# A nanobody against a DUF3024 domain

The surface covered by this nanobody lay across the strands and loops of a DUF3024 domain-containing protein from the Patescibacteria group. It took in the target's C-terminal tail, a hydrophobic loop, and both acidic and basic side chains.

Target: MDNKEQEKVINQIEKFFEVPERVADKIKIIAEKVRGGYVLIETRPRWDGSAGPWTKHPIAKIVFHNPLQEWRVYWMRASGKWWFYGQYKTFNKVLKIIDEDKDGCFWG

Starting nanobody: QVQLQESGGGLVQPGGSLRLSCAASGSIISIYSVGWYRQPPGKQREWVATIYRRGTIDYADSVKGRFAISRDNAKNTVYLQMNDLKPEDTAVYYCNARSRYGESWGQGTQVTVSS

All structures and outcomes came from computer prediction, and real binding may differ. Numbering runs sequentially along each chain, without an antibody scheme. Substitutions were always in the nanobody, each variant being built on the working design, the best to that point.

## 1. p.Arg54Tyr + p.Thr56Gln + p.Gly102Glu

This variant's predicted grip was tighter than the starting nanobody's. In CDR2, Tyr54 gave up arginine's salt bridge to target Asp103 but still packed there and hydrogen-bonded to the target's Lys102 backbone. Gln56, and Glu102 in CDR3, remained peripheral, while the nanobody's Glu103 and Tyr101 backbone gained contact with target Arg44. No substitution could be credited alone, and all were carried forward.

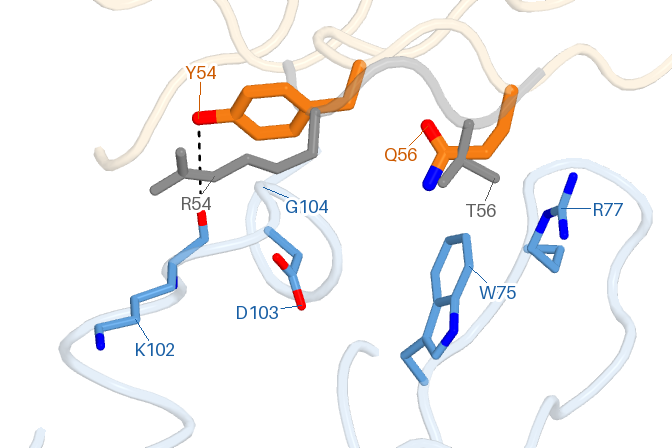
p.Arg54Tyr + p.Thr56Gln near target Trp75, Arg77 and Asp103, with old side chains gray, new ones orange and target residues blue. The close-ups each come from a single predicted structure, whose polar contacts are dashed; some don't hold up in repeat predictions, and the text doesn't count them.

## 2. p.Tyr32Phe + p.Tyr52Gln + p.Tyr101His

With these substitutions, the nanobody was predicted to bind far more loosely. The pose shifted, and Gln52 lost tyrosine's packing on target Trp75 and hydrogen bond to the Ala78 backbone. In CDR1, Phe32 kept target Trp107 but traded Gly104 and Gly108 for Asp101. His101 stayed on the hydrophobic loop but lost the backbone bond to target Arg44. The blame could not be apportioned.

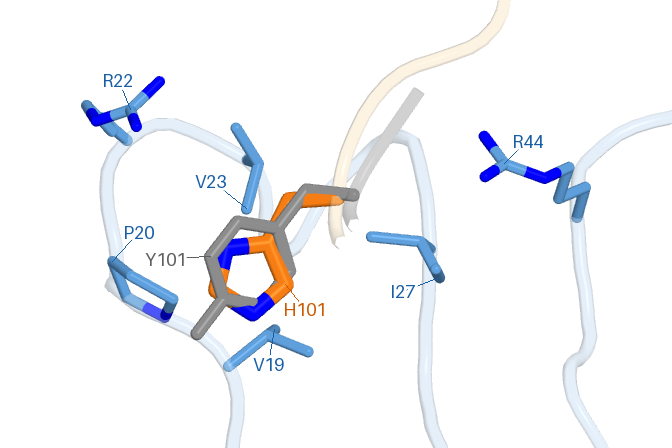
p.Tyr101His beside target Val19, Pro20, Val23 and Arg44.

## 3. p.Tyr52Trp

Relative to the working design, tryptophan here lowered the computed affinity. The larger ring kept target Trp75 and spread onto Arg77, Cys105 and Gly108, but the hydrogen bond from position 52 to Ala78 disappeared, as did that from Tyr54 to target Lys102. Extra packing apparently did not compensate, even with the nanobody's Asp58 now bonding to Ala78.

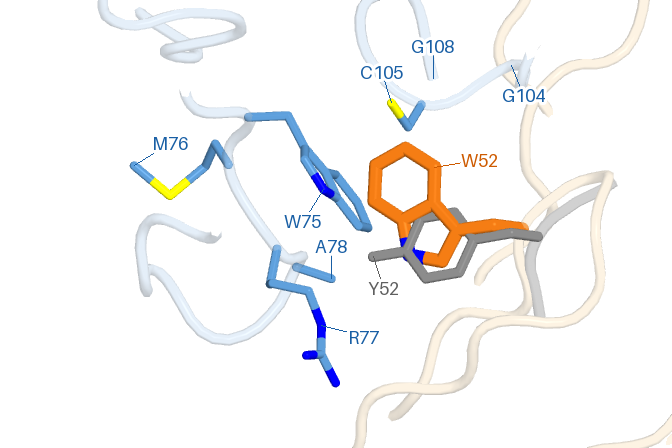
p.Tyr52Trp among target Trp75, Arg77, Ala78, Cys105 and Gly108.

## 4. p.Arg100Lys

This CDR3 variant came out as probably tighter in the model. Like arginine, lysine formed a salt bridge with target Asp99, hydrogen-bonded to its backbone and packed on Trp107. The gain lay elsewhere, in a salt bridge from the nanobody's Glu102 to target Arg22, perhaps because the slimmer side chain let the loop settle differently. Lys100 joined the working design.

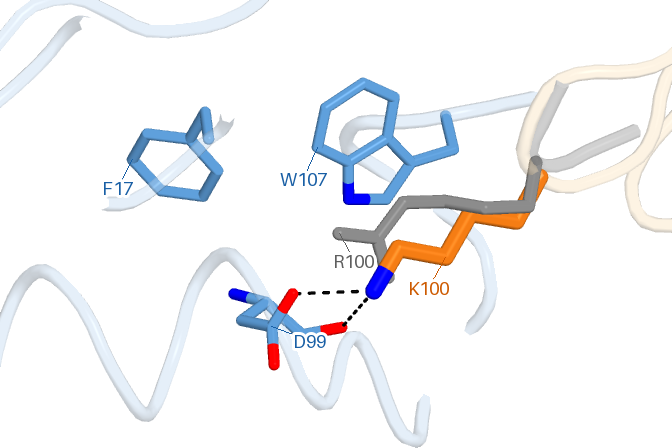
p.Arg100Lys beside target Asp99 and Trp107.

## 5. p.Asp58Ser

With serine at this CDR2 position, expected affinity fell sharply. Aspartate had packed against target Arg77 and formed a salt bridge with it. Short, neutral serine could not supply that charge, which may be why the complex could no longer be modelled reliably.

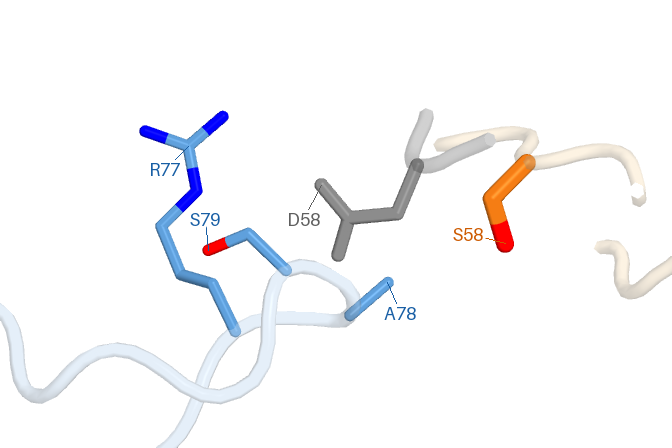
p.Asp58Ser near target Arg77, Ala78 and Ser79.

## 6. p.Ser33Gly

The glycine variant's modelled grip was much looser, with no dependable binding arrangement. In CDR1, Ser33 had rested against Gly108, the target's last residue. Removing the side chain may have left a gap or made the loop too mobile.

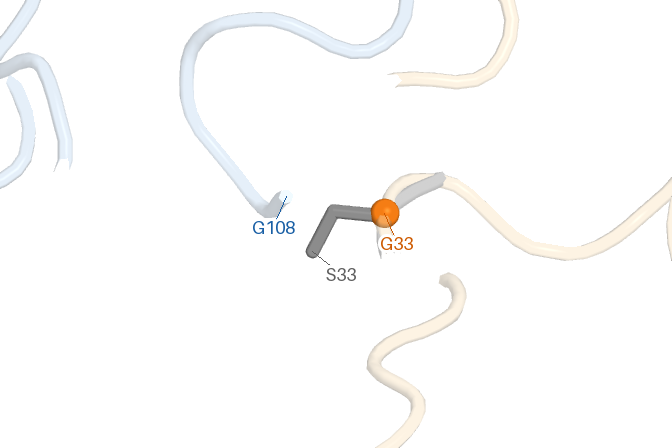
p.Ser33Gly beside target Gly108, with the variant laid onto the earlier design's pose.

## 7. p.Tyr32Asn + p.Tyr52Met + p.Arg98Leu

This combination was predicted to bind far more weakly, and its placement was uncertain. It removed the rings lying against target Trp107 and Trp75. It also removed CDR3's Arg98, which, despite sitting near the like charge of target Arg44, had formed a salt bridge with Glu42 and a hydrogen bond to the Gly108 backbone. Any of these losses could have mattered.

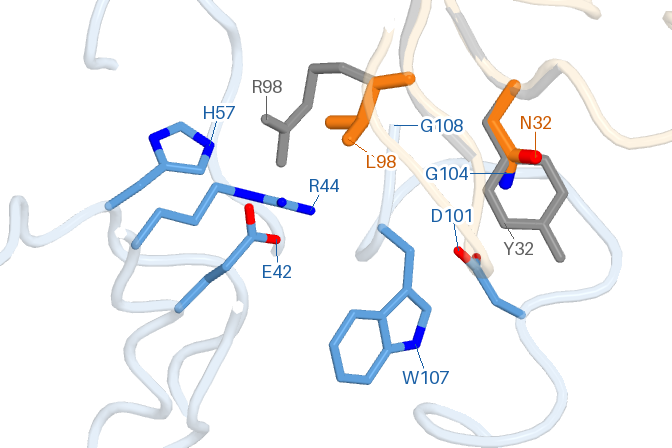
p.Tyr32Asn + p.Arg98Leu near target Glu42, Trp107 and Gly108, with the variant laid onto the earlier design's pose.

## 8. p.Ser33Ala + p.Thr50Ile + p.Glu103Asp

Together, these substitutions greatly lowered the computed affinity and left no trustworthy pose. Ser33 had packed on target Gly108 and Glu103 on Arg44, while Thr50 in CDR2 had only grazed Ala78. A lost hydroxyl, added bulk or a shortened acid might each have contributed, but the old contacts did not single out a cause.

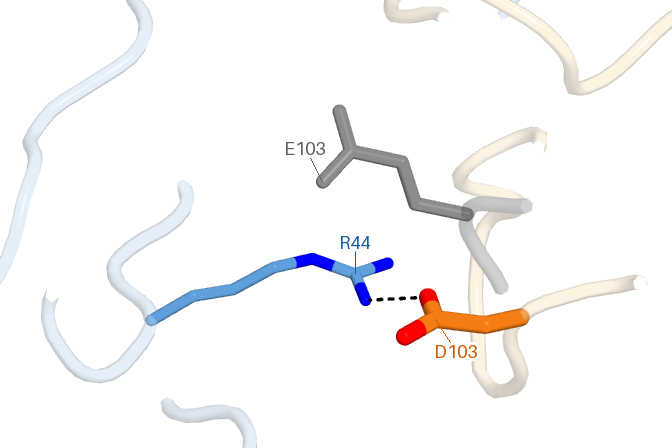
p.Glu103Asp beside target Arg44.

## 9. p.Lys100Asp

This charge reversal registered as probably far looser, and the model found no convincing complex. Lysine had paired with target Asp99 and lain against Trp107. Aspartate would set acid against acid and offer little chain for packing, a likely reason it failed where both basic residues had fitted.

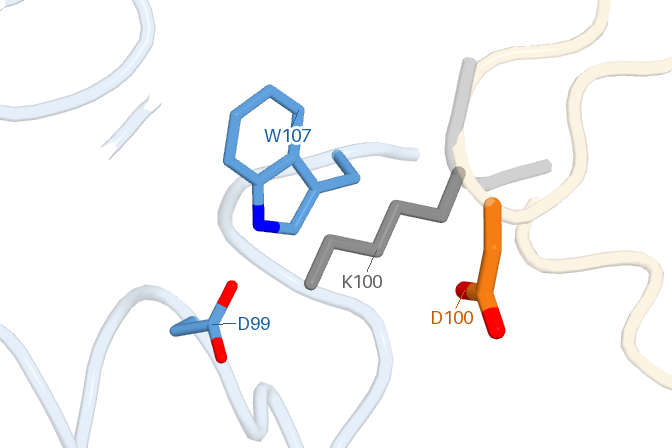
p.Lys100Asp near target Asp99 and Trp107, with the variant laid onto the earlier design's pose.

## 10. p.Tyr32Trp

With tryptophan here, predicted affinity decreased. The indole kept tyrosine's packing on target Gly104, Trp107 and Gly108 and added a hydrogen bond to Asp101. However, the nanobody's Tyr101 lost its backbone bond to target Arg44, suggesting that the bigger ring was accommodated at CDR3's expense.

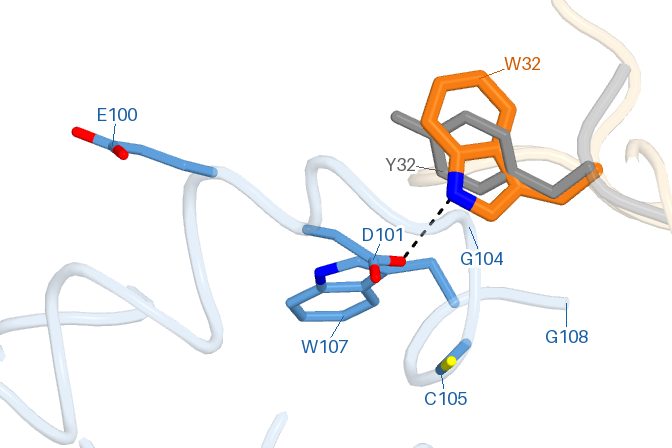
p.Tyr32Trp against target Asp101, Gly104, Trp107 and Gly108.

## 11. p.Ser33Asn + p.Tyr52Phe + p.Asp58Trp

This variant's computed hold was far weaker, and it could not be placed with confidence. It enlarged the side chain against target Gly108, removed the hydroxyl presumably bonding to Ala78, and replaced the acid paired with Arg77. Given p.Asp58Ser, the last change might have sufficed, though the effects were not separated.

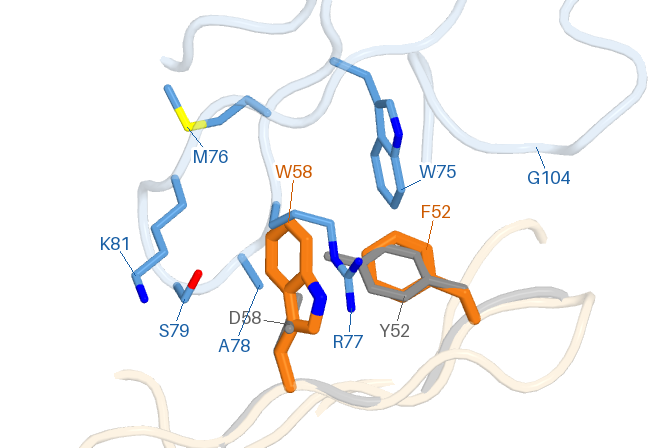
p.Tyr52Phe + p.Asp58Trp near target Trp75, Arg77 and Ala78, with the variant laid onto the earlier design's pose.

## 12. p.Tyr101Gln

With glutamine here, the nanobody was expected to bind much more loosely, and no credible pose emerged. Tyrosine had covered target Val19, Pro20 and Val23. A flexible polar amide was presumably a poor substitute for a ring on this hydrophobic patch.

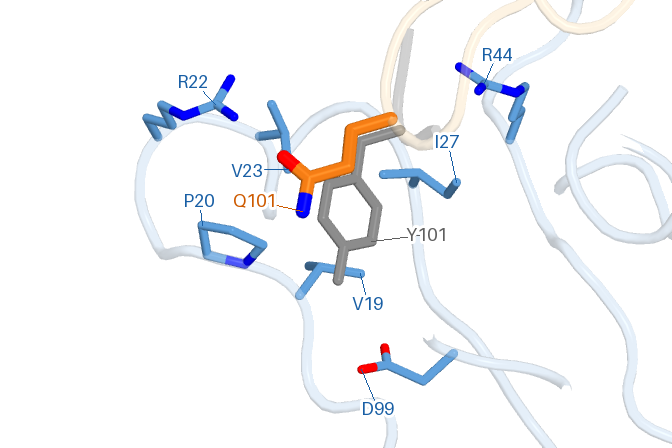
p.Tyr101Gln near target Val19, Pro20 and Val23, with the variant laid onto the earlier design's pose.

## 13. p.Asp58Ala

Alanine lowered the modelled affinity steeply and left the complex ill-defined. Like serine, it could not reproduce aspartate's salt bridge to target Arg77. Similar results from polar and nonpolar replacements pointed to the carboxylate as the important feature.

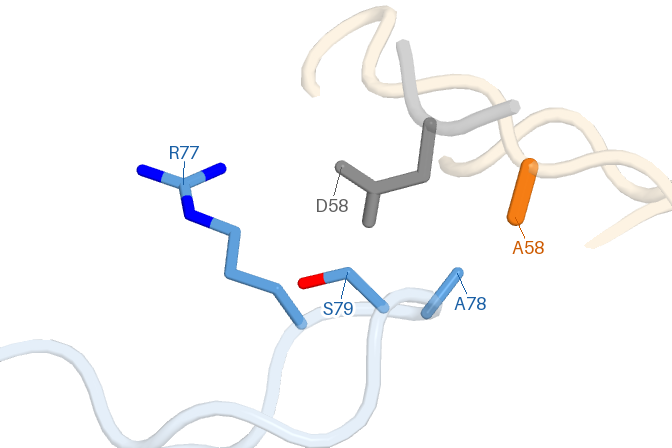
p.Asp58Ala near target Arg77, Ala78 and Ser79.

## 14. p.Tyr101Phe

In the model, this variant was probably indistinguishable from the working design. Phenylalanine kept target Val19 and Pro20, gave up Val23 and the backbone bond to Arg44, and reached Ile27, Ile29 and Trp107. The ring thus seemed to matter more than the hydroxyl. With no gain, tyrosine was retained.

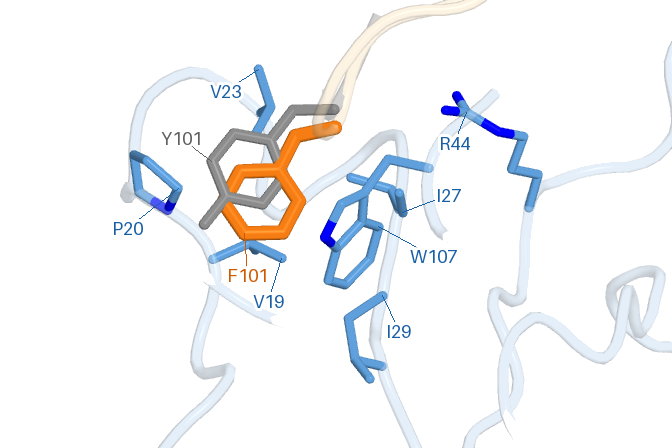
p.Tyr101Phe among target Val19, Pro20, Ile27, Ile29 and Trp107.

## 15. p.Tyr52Glu

With glutamate here, predicted affinity dropped heavily. Tyrosine's packing on target Trp75 and hydrogen bond to Ala78 gave way to glancing contacts. The nanobody's Arg98 and Tyr101 also lost their hydrogen bonds to target Gly108 and Arg44, respectively, suggesting that Tyr52 helped seat the wider interface.

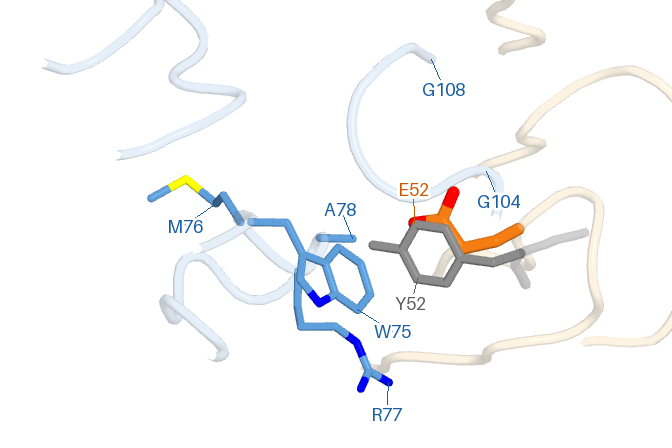
p.Tyr52Glu near target Trp75, Ala78, Gly104 and Gly108.

## 16. p.Tyr54Gly

The glycine variant's predicted grip was tighter. In the working design, Tyr54 had by now only brushed target Asp103, whereas Gly54 made a backbone-to-backbone hydrogen bond with it. Glycine's flexibility plausibly let CDR2 approach more closely. The nanobody's Tyr101 also gained target Ile27, although Tyr32 lost Gly108. The substitution was kept.

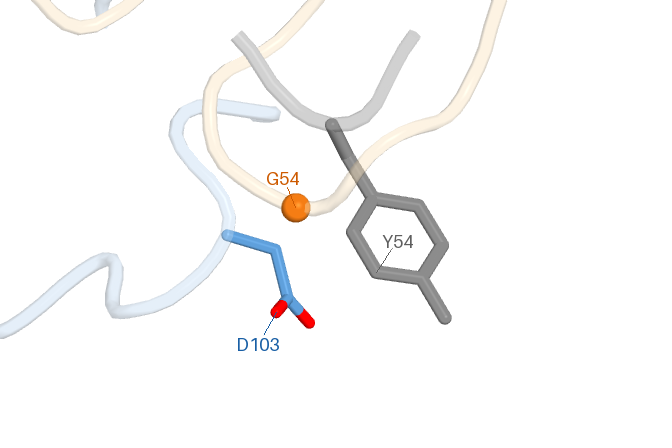
p.Tyr54Gly beside target Asp103.

## What the predictions favor

The best design overall was variant 16, which differed from the start by p.Arg54Gly + p.Thr56Gln + p.Arg100Lys + p.Gly102Glu. It was predicted to bind far better than the starting nanobody, with a confidently modelled interface.

Final nanobody: QVQLQESGGGLVQPGGSLRLSCAASGSIISIYSVGWYRQPPGKQREWVATIYRGGQIDYADSVKGRFAISRDNAKNTVYLQMNDLKPEDTAVYYCNARSKYEESWGQGTQVTVSS

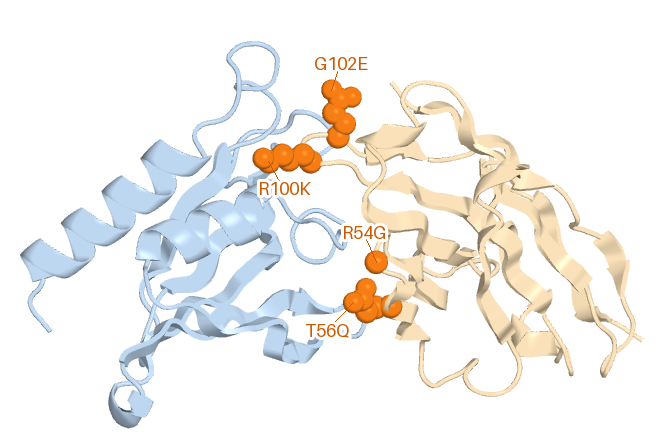
The final complex, with the target pale blue, the nanobody pale orange and side chains differing from the start as orange spheres.

The predictions favored complementary charges: nanobody Asp58 against target Arg77, and a base at 100, preferably lysine, against target Asp99. Nanobody Arg98 and Glu102 also paired with target Glu42 and Arg22, respectively, though neither was tested alone.

Among the nanobody's aromatics, the model preferred tyrosine at 32 against target Trp107, tyrosine at 52 against Trp75 and the Ala78 backbone, and tyrosine or phenylalanine at 101 on the hydrophobic loop. Where the fit appeared close, it favored small residues: Ser33 against target Gly108 and Gly54 against the Asp103 backbone.

The changes to avoid, by these predictions, were neutralizing position 58, reversing the charge at 100, removing the side chain at 33, and replacing the rings at 52 or 101 with flexible polar groups. Tryptophan at 32 or 52 was also disfavored, adding local contacts while costing hydrogen bonds elsewhere.